# Side-chain changes in a minibinder against a C. elegans DUF19 protein

The target was a DUF19 domain-containing protein from Caenorhabditis elegans: MCRHLAVFIPILMFLTATCEDSDCTKGPEPTKCLEVLKQIAINSKEFDISNKTSAKTVIENCEKFNHCHHTLDCLTEEKFVYVVNVTFMFCDYVQFFSGPFVPCQTTIEAKVSECNKNWNPFPKETPDQEKMAEVRKTACDNFFGKDNCMQKEITEICGAEMWNGFRKILLALNTALGACKFQDH

The starting design was a 64-residue minibinder: SIEAEIAKFLLEPFAEERGLDLDKMTDEELNEELKKLAKNNLLYGIYYQILYDRGDKDWKKYFR

In silico complex, binder last:
């Protein structure tokens, strides 16, 4: 595929247009979008929700990806569709928890809430399978805190709209991770 | 395999620092390296689940 932005000589563009295959991702726009996707992956390693610089970098590349992702629509294999959509979930998570949710989270943390302190919906793996099963069951039983206390606190402190955003993102992450199996109504 | 090609894509940003020769790795080796990245990394945890663990098959209802 030819790189229109990298080479401004028309003859070289024609030569590179006879490249090795007809992959629809070879144009300058799909290539740039794949690079944005790669940058989000690199940013995720150093990402810390409390580090404004790391969050800002992720958000900037997420915004770029939102503008360019349609140039990758020719990648219809199920695994690539997964990769694109997981990237959007991660972007939504970072944008929400590094932006509009921050005042809400700050207030909840300042109250030293027992609910927030104990909230752990995605516990880290342990080597002990029996303990891991018990830990995971407890996390799923209390996915939004004991007796849904996260719902109560977020709604009371920040309003129902903030709760709905929080709930939507956490349930999307749960589904993508395959962590908790909830019954639909 | 398509899983191996996607795993290579996902590992590429870290291949040099981790000493990986992606083109010489078996599918099982690619799986194990991606699994290592998935520990304590939210994005790569989700990638690993989709590629290899296949947890909740109903994941498509949450995508755009």
């Amino acid at each position: 595929m030819c790189r229109h932005l990298a080479v401004f000589i028309p003859i070289l563009m024609f030569l590179t247009a006879t490249c090795e295959d007809s992959d629809c991702t070879k144009g300058p726009e799909p290539t740039k979008c794949l690079e944005v996707l790669k940058q989000i992956a690199i940013n995720s390693k150093e990402f810390d929700i409390s580090n404004k610089t790391s969050a800002k970098t992720v958000i900037e590349n997420c915004e770029k990806f939102n503008h360019c992702h349609h140039t990758l629509d020719c990648l219809t294999e199920e695994k690539f569709v997964y990769v694109v959509n997981v990237t959007f979930m991660f972007c939504d998570y970072v944008q929400f928890f590094s932006g509009p949710f921050v005042p809400c989270q700050t207030t909840i943390e300042a109250k030293v809430s027992e609910c927030n302190k104990n909230w752990n919906p995605f516990p880290k793996e342990t080597p002990d399978q029996e303990k891991m099963a018990e830990v995971r069951k407890t996390a799923c039983d209390n996915f939004f805190g004991k007796d849904n206390c996260m719902q109560k606190e977020i709604t009371e402190i920040c309003g129902a709209e903030m709760w709905n955003g929080f709930r939507k993102i956490l349930l999307a992450l749960n589904t993508a991770l395959g962590a908790c199996k909830f019954q639909d109504h | 395999s398509i899983e191996a090609e996607i795993a290579k894509f996902l590992l590429e940003p870290f291949a040099e620092e981790r000493g990986l020769d992606l083109d010489k790795m078996t599918d099982e080796e690619l799986n194990e390296e991606l699994k290592k990245l998935a520990k304590n990394n939210l994005l790569y945890g989700i990638y690993y689940q989709i590629l290899y663990d296949r947890g909740d098959k109903d994941w498509k209802k949450y995508f755009r």

The site was mostly helical. The binder's third helix lay against target V83, V86, F90, A176 and L177, while other binder segments reached the charged target residues K45, E78 and D92. Every structure and binding outcome here was predicted by computer, not measured. Each candidate changed the binder and was compared with the best design so far.

## 1. E17Q/Y47F

E17Q/Y47F ranked worse than the start. Binder E17, in a loop, had formed a salt bridge with target K45, and Y47, in helix 3, had packed on target V83 and V86 and hydrogen-bonded to T87. The candidate lacked both the charge and the hydroxyl and could not be docked reliably. Either loss may have mattered.

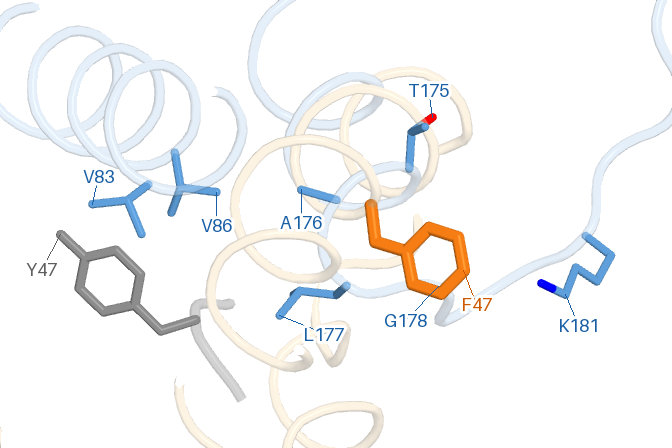
Y47F laid onto the earlier pose near target V83 and V86, with the old side chain gray, the new one orange and target residues blue. These views use one predicted model apiece and draw its polar contacts as dashes; a bond that most other predictions lack is treated as absent in the text.

## 2. Y47L/Q49N

Y47L/Q49N was predicted to be harmful, and its placement was uncertain. Leucine could not donate the tyrosine's hydrogen bond to target T87. Asparagine shortened binder Q49, also in helix 3, which had packed on target L177 and bonded to its backbone. The two effects could not be separated.

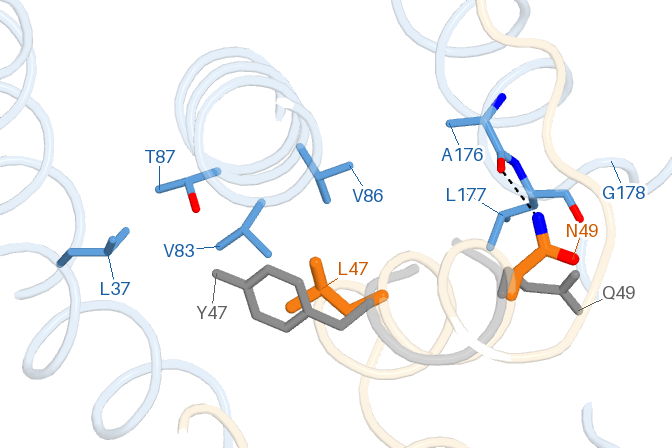
Y47L/Q49N with target V83, V86, T87 and L177.

## 3. I50A

I50A was far superior by the score and became the best design so far. In helix 3, alanine packed on target Y82 just as isoleucine had. Binder K39 and N40 gained contacts with target E125, and binder L42 reached target L173, though binder W59 left target E78. The smaller, helix-friendly side chain may have let the helix seat more comfortably.

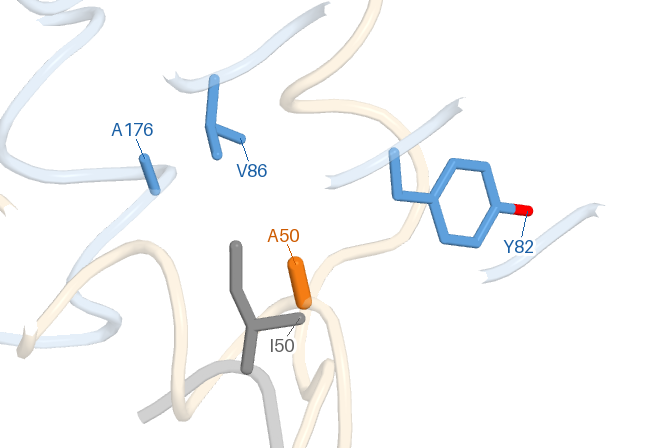
I50A with target Y82, V86 and A176.

## 4. L42F

L42F ranked worse and was dropped. This helix 3 leucine had packed on target F90, Y93, L173 and L177. Phenylalanine kept all but L177, while binder K39 and N40 lost target E125. Despite gains elsewhere, the rigid ring seemed a poorer fit for this hydrophobic patch.

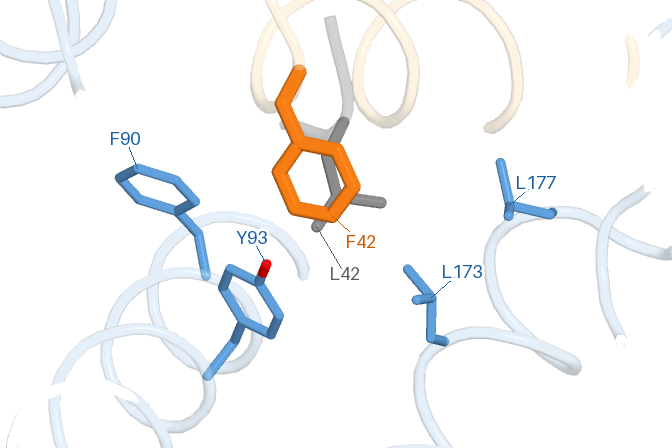
L42F with target F90, Y93, L173 and L177.

## 5. E17Q/N41Q

E17Q/N41Q was expected to reduce affinity sharply. The binder adopted a different pose, in which Q17 hydrogen-bonded to and packed on target K45 in place of the salt bridge. Binder loop residue N41 had hydrogen-bonded to target S44, whereas the longer glutamine only packed on S44 and F90. Both changes altered polar contacts, so neither could be blamed alone.

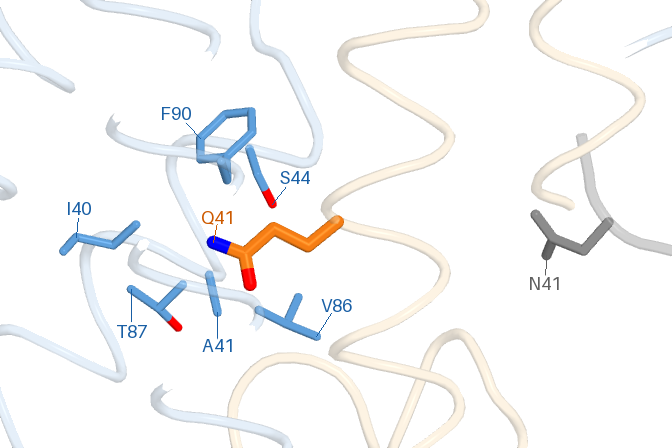
N41Q with target S44 and F90, the old binder laid onto the new pose.

## 6. E12K

E12K ranked far worse. Binder E12, in helix 1, had no consistent partner, and lysine only grazed target F8 and P10. Binder contacts with target E125 also disappeared. A positive charge near target K38 may have been unfavorable, but the contacts did not establish the cause.

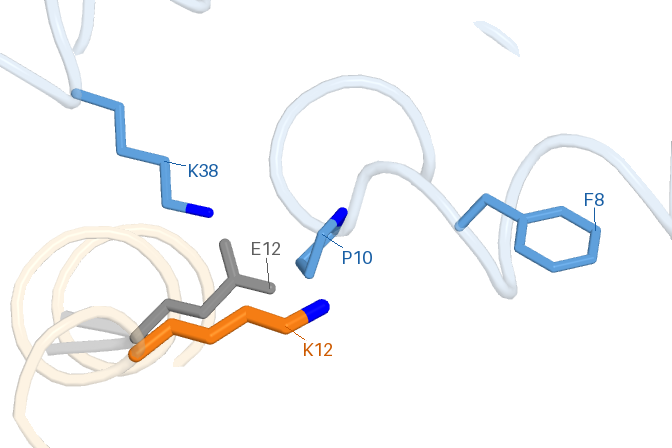
E12K with target F8, P10 and K38.

## 7. F9L

F9L was inferior by the score. The helix 1 phenylalanine had made no stable target contact, and leucine picked up target I11. Elsewhere, binder L51 reached target K79, but contacts with target E125 and I40 were lost. These mixed shifts gave no clear explanation.

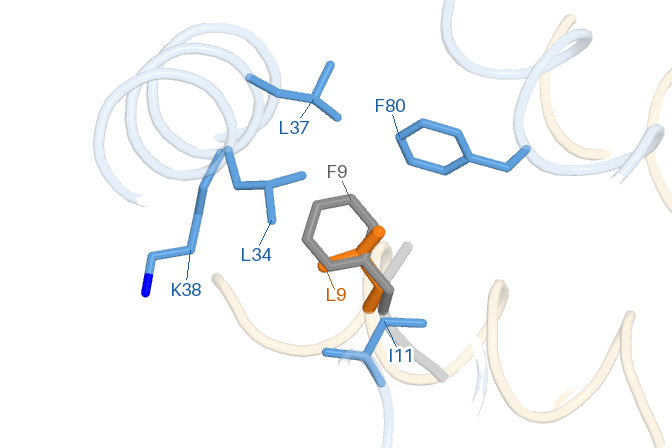
F9L with target I11, L34, L37 and K38.

## 8. R54L

R54L was predicted to be harmful. Neither side chain at this loop position held a contact with the target, and binder W59 even gained target N85. The contacts left the result unexplained, although leucine is generally less suited to solvent than arginine.

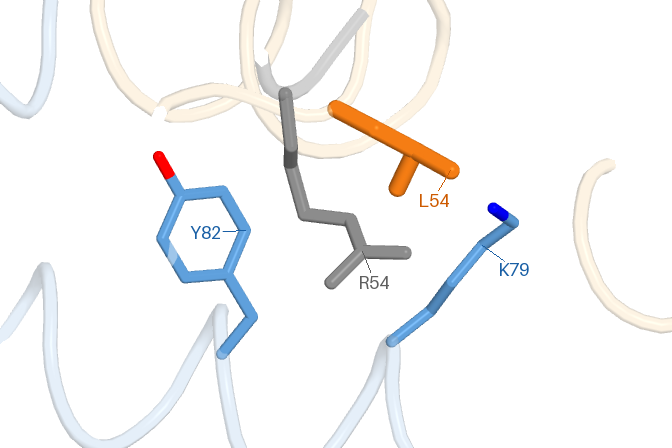
R54L with target K79 and Y82.

## 9. L43K

L43K was far inferior by the score. Binder L43, in helix 3, had nestled against target I40, S44 and F90. With lysine the binder moved to another pose, where K43 formed a salt bridge with target E125 and packed on L177. The original, largely nonpolar pocket probably could not accommodate a charge.

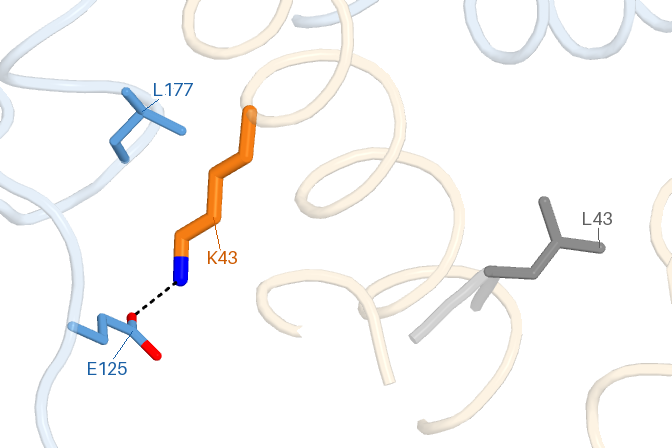
L43K with target E125 and L177, the old binder laid onto the new pose.

## 10. Q49M/R54H

Q49M/R54H ranked far worse. Binder Q49 had rested on target A176 and L177, and methionine retained only L177. Histidine at binder position 54 found no lasting partner, and binder N40 lost its bond to target E125. Since R54L had also fared poorly, losing the arginine may have contributed.

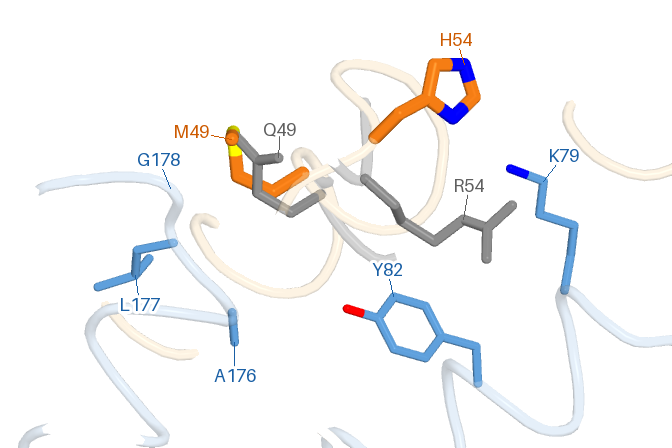
Q49M/R54H with target Y82, A176 and L177.

## 11. L43V

L43V was expected to reduce affinity greatly, and no dependable pose emerged. Valine is nonpolar, but it is shorter than leucine and less favorable in a helix, so it may have failed to fill the space at target I40, S44 and F90. Together with L43K, this suggested that both shape and hydrophobicity mattered here.

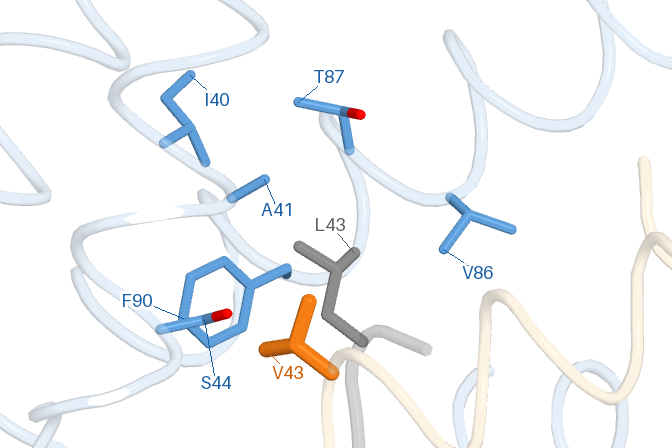
L43V with target I40, S44 and F90.

## 12. N40Q

N40Q was predicted to be very harmful. Binder N40, in helix 2, had packed on target K124 and hydrogen-bonded to the backbone of E125. Glutamine merely brushed target K45, and binder K39 lost target E125 too. The extra methylene may have misplaced the amide or disturbed the approach to helix 3.

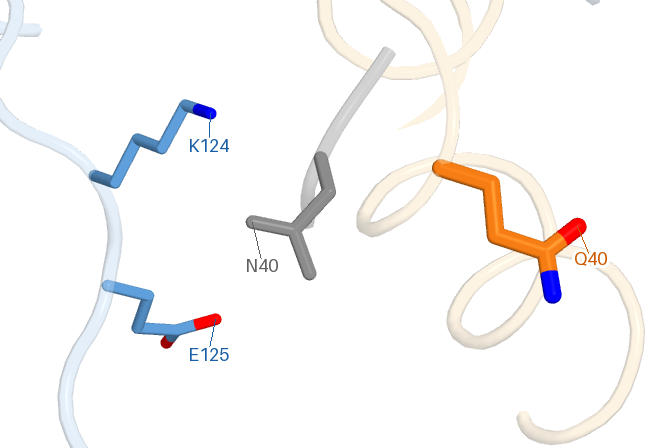
N40Q with target K124 and E125.

## 13. P13V

P13V ranked far worse, leaving the binder without a reliable placement. The proline, in the loop after helix 1, had packed on target K38 and I42. Its ring also restricts the backbone, so valine may have loosened the loop that positioned binder F14 and E17.

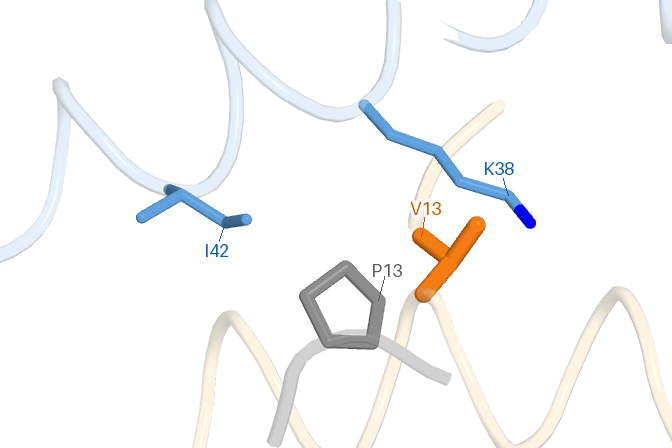
P13V laid onto the earlier pose, with target K38 and I42.

## 14. Y47W

Y47W was expected to enhance affinity and joined I50A in the best design so far. Tryptophan kept the packing on target V83 and the hydrogen bond to T87, and traded V86 for L37 and A41. The larger ring apparently spanned the groove between two target helices while still offering a donor. Binder I46 also gained target F90. Binder N40 lost its bond to target E125, so that bond appeared dispensable.

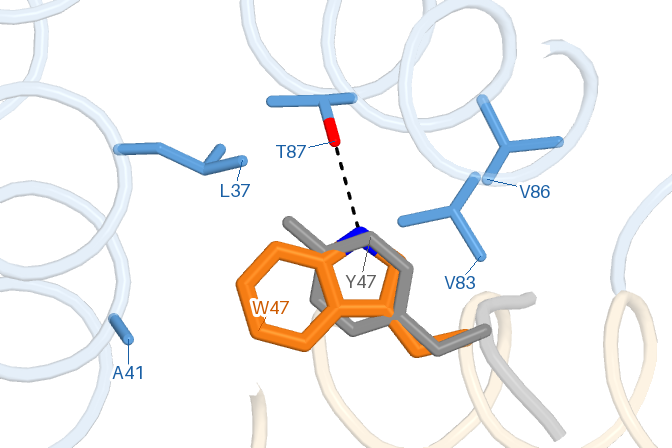
Y47W with target L37, A41, V83 and T87.

## 15. Q49F

Q49F was predicted to be harmless, ranking about the same, and was not kept. By then binder Q49 simply packed on target L177. Phenylalanine did so too and added G178, while binder D56 lost target T175. The extra nonpolar surface brought no evident advantage.

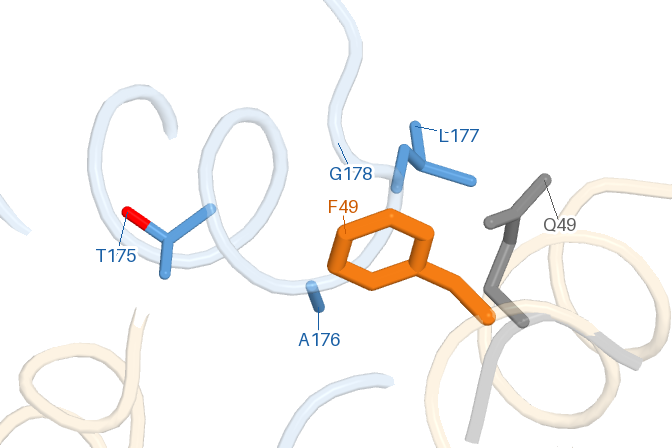
Q49F with target T175, L177 and G178.

## 16. I46P

I46P was far inferior by the score. Binder I46 had been central to the interface, packing on target V86, M89, F90, A176 and L177. The pose changed, leaving proline against target F90 and Y93, with a backbone hydrogen bond to Y93. Proline lacks a backbone NH, so it probably distorted helix 3 as well as giving up packing.

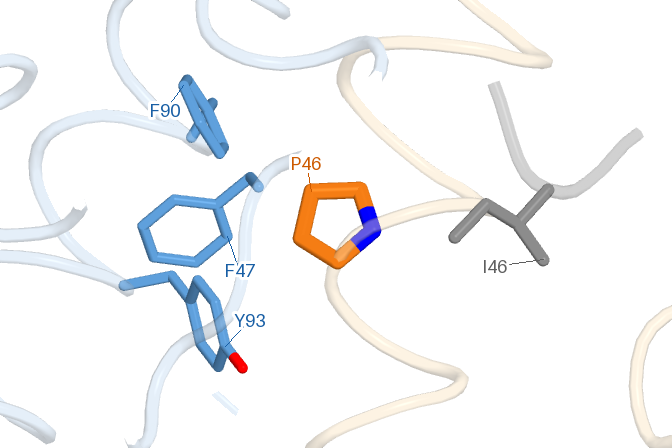
I46P with target F47, F90 and Y93, the old binder laid onto the new pose.

## 17. G45R/W59F

G45R/W59F was predicted to be helpful and was carried forward. In helix 3, glycine had only skimmed target L177, whereas arginine packed on it and may also have stabilized the helix. In helix 4, tryptophan had touched target V81, Y82 and N85, while the smaller phenylalanine settled on Y82, V86 and T175. Binder K60 gained a salt bridge with target E78. Neither change was tested alone, so the credit went to the pair.

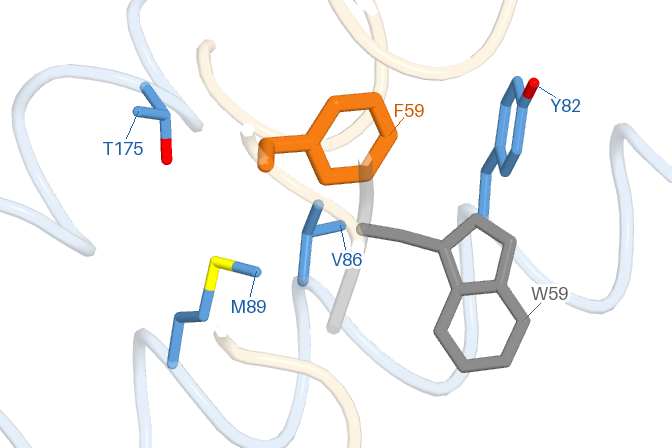
W59F with target Y82, V86 and T175, the old binder laid onto the new pose.

## 18. I2T/L10I

I2T/L10I ranked far worse. Both changes lay in helix 1. Threonine kept binder I2's contact with target E77, but isoleucine lost binder L10's packing on target V83. The salt bridge from binder K60 to target E78 also vanished. Lost packing or a weakened helix could have been responsible, and neither change was isolated.

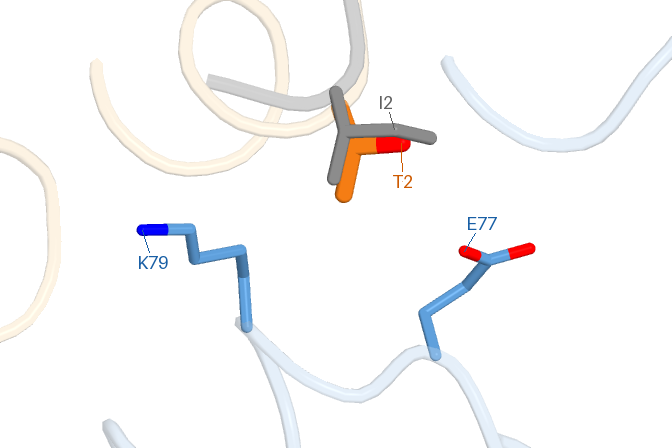
I2T with target E77 and K79.

## The resulting design

The overall best was candidate 17, carrying G45R/Y47W/I50A/W59F. It ranked far better than the start, and its interface was predicted with confidence.

Its sequence was: SIEAEIAKFLLEPFAEERGLDLDKMTDEELNEELKKLAKNNLLYRIWYQALYDRGDKDFKKYFR

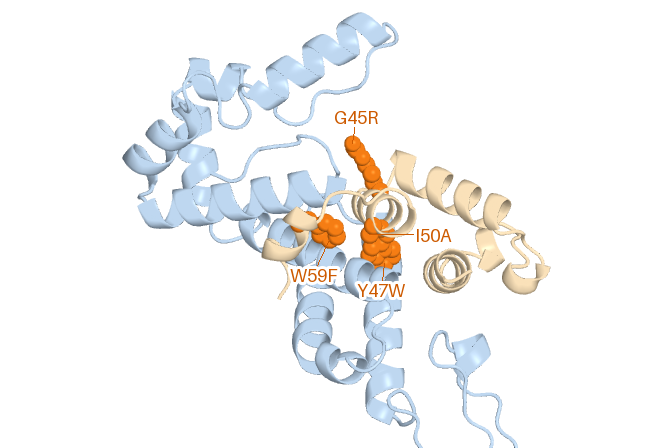
The whole final complex, with the target pale blue, the binder pale orange and side chains that differ from the start as orange spheres.

## What this target wants from a binder

The predictions favored an intact helix 3 with closely fitted nonpolar side chains. Binder L42 lay on target F90, Y93 and L177, binder L43 on target I40, S44 and F90, and binder I46 on target V86, F90, A176 and L177. Position 47 did best with tryptophan, a large ring able to hydrogen-bond to target T87, while position 50 preferred a small alanine against target Y82. Position 49 tolerated glutamine or phenylalanine, and R45 and F59 were favored as a pair.

Around that core, the final model placed binder F9 on target L34, L37 and K38, binder L10 on target V83, and binder P13 on target K38 and I42. Binder Y62 and F63 covered target M89. Binder E12, E17, K60 and R64 formed salt bridges with target K38, K45, E78 and D92 respectively, and binder N41 hydrogen-bonded to target S44, though most of these polar contacts were never tested alone.

The predictions argued against phenylalanine at binder position 42, lysine or valine at 43, proline at 46 and charge reversal at 12. They also favored keeping binder F9, P13, N40 and R54, even where direct contacts did not explain why.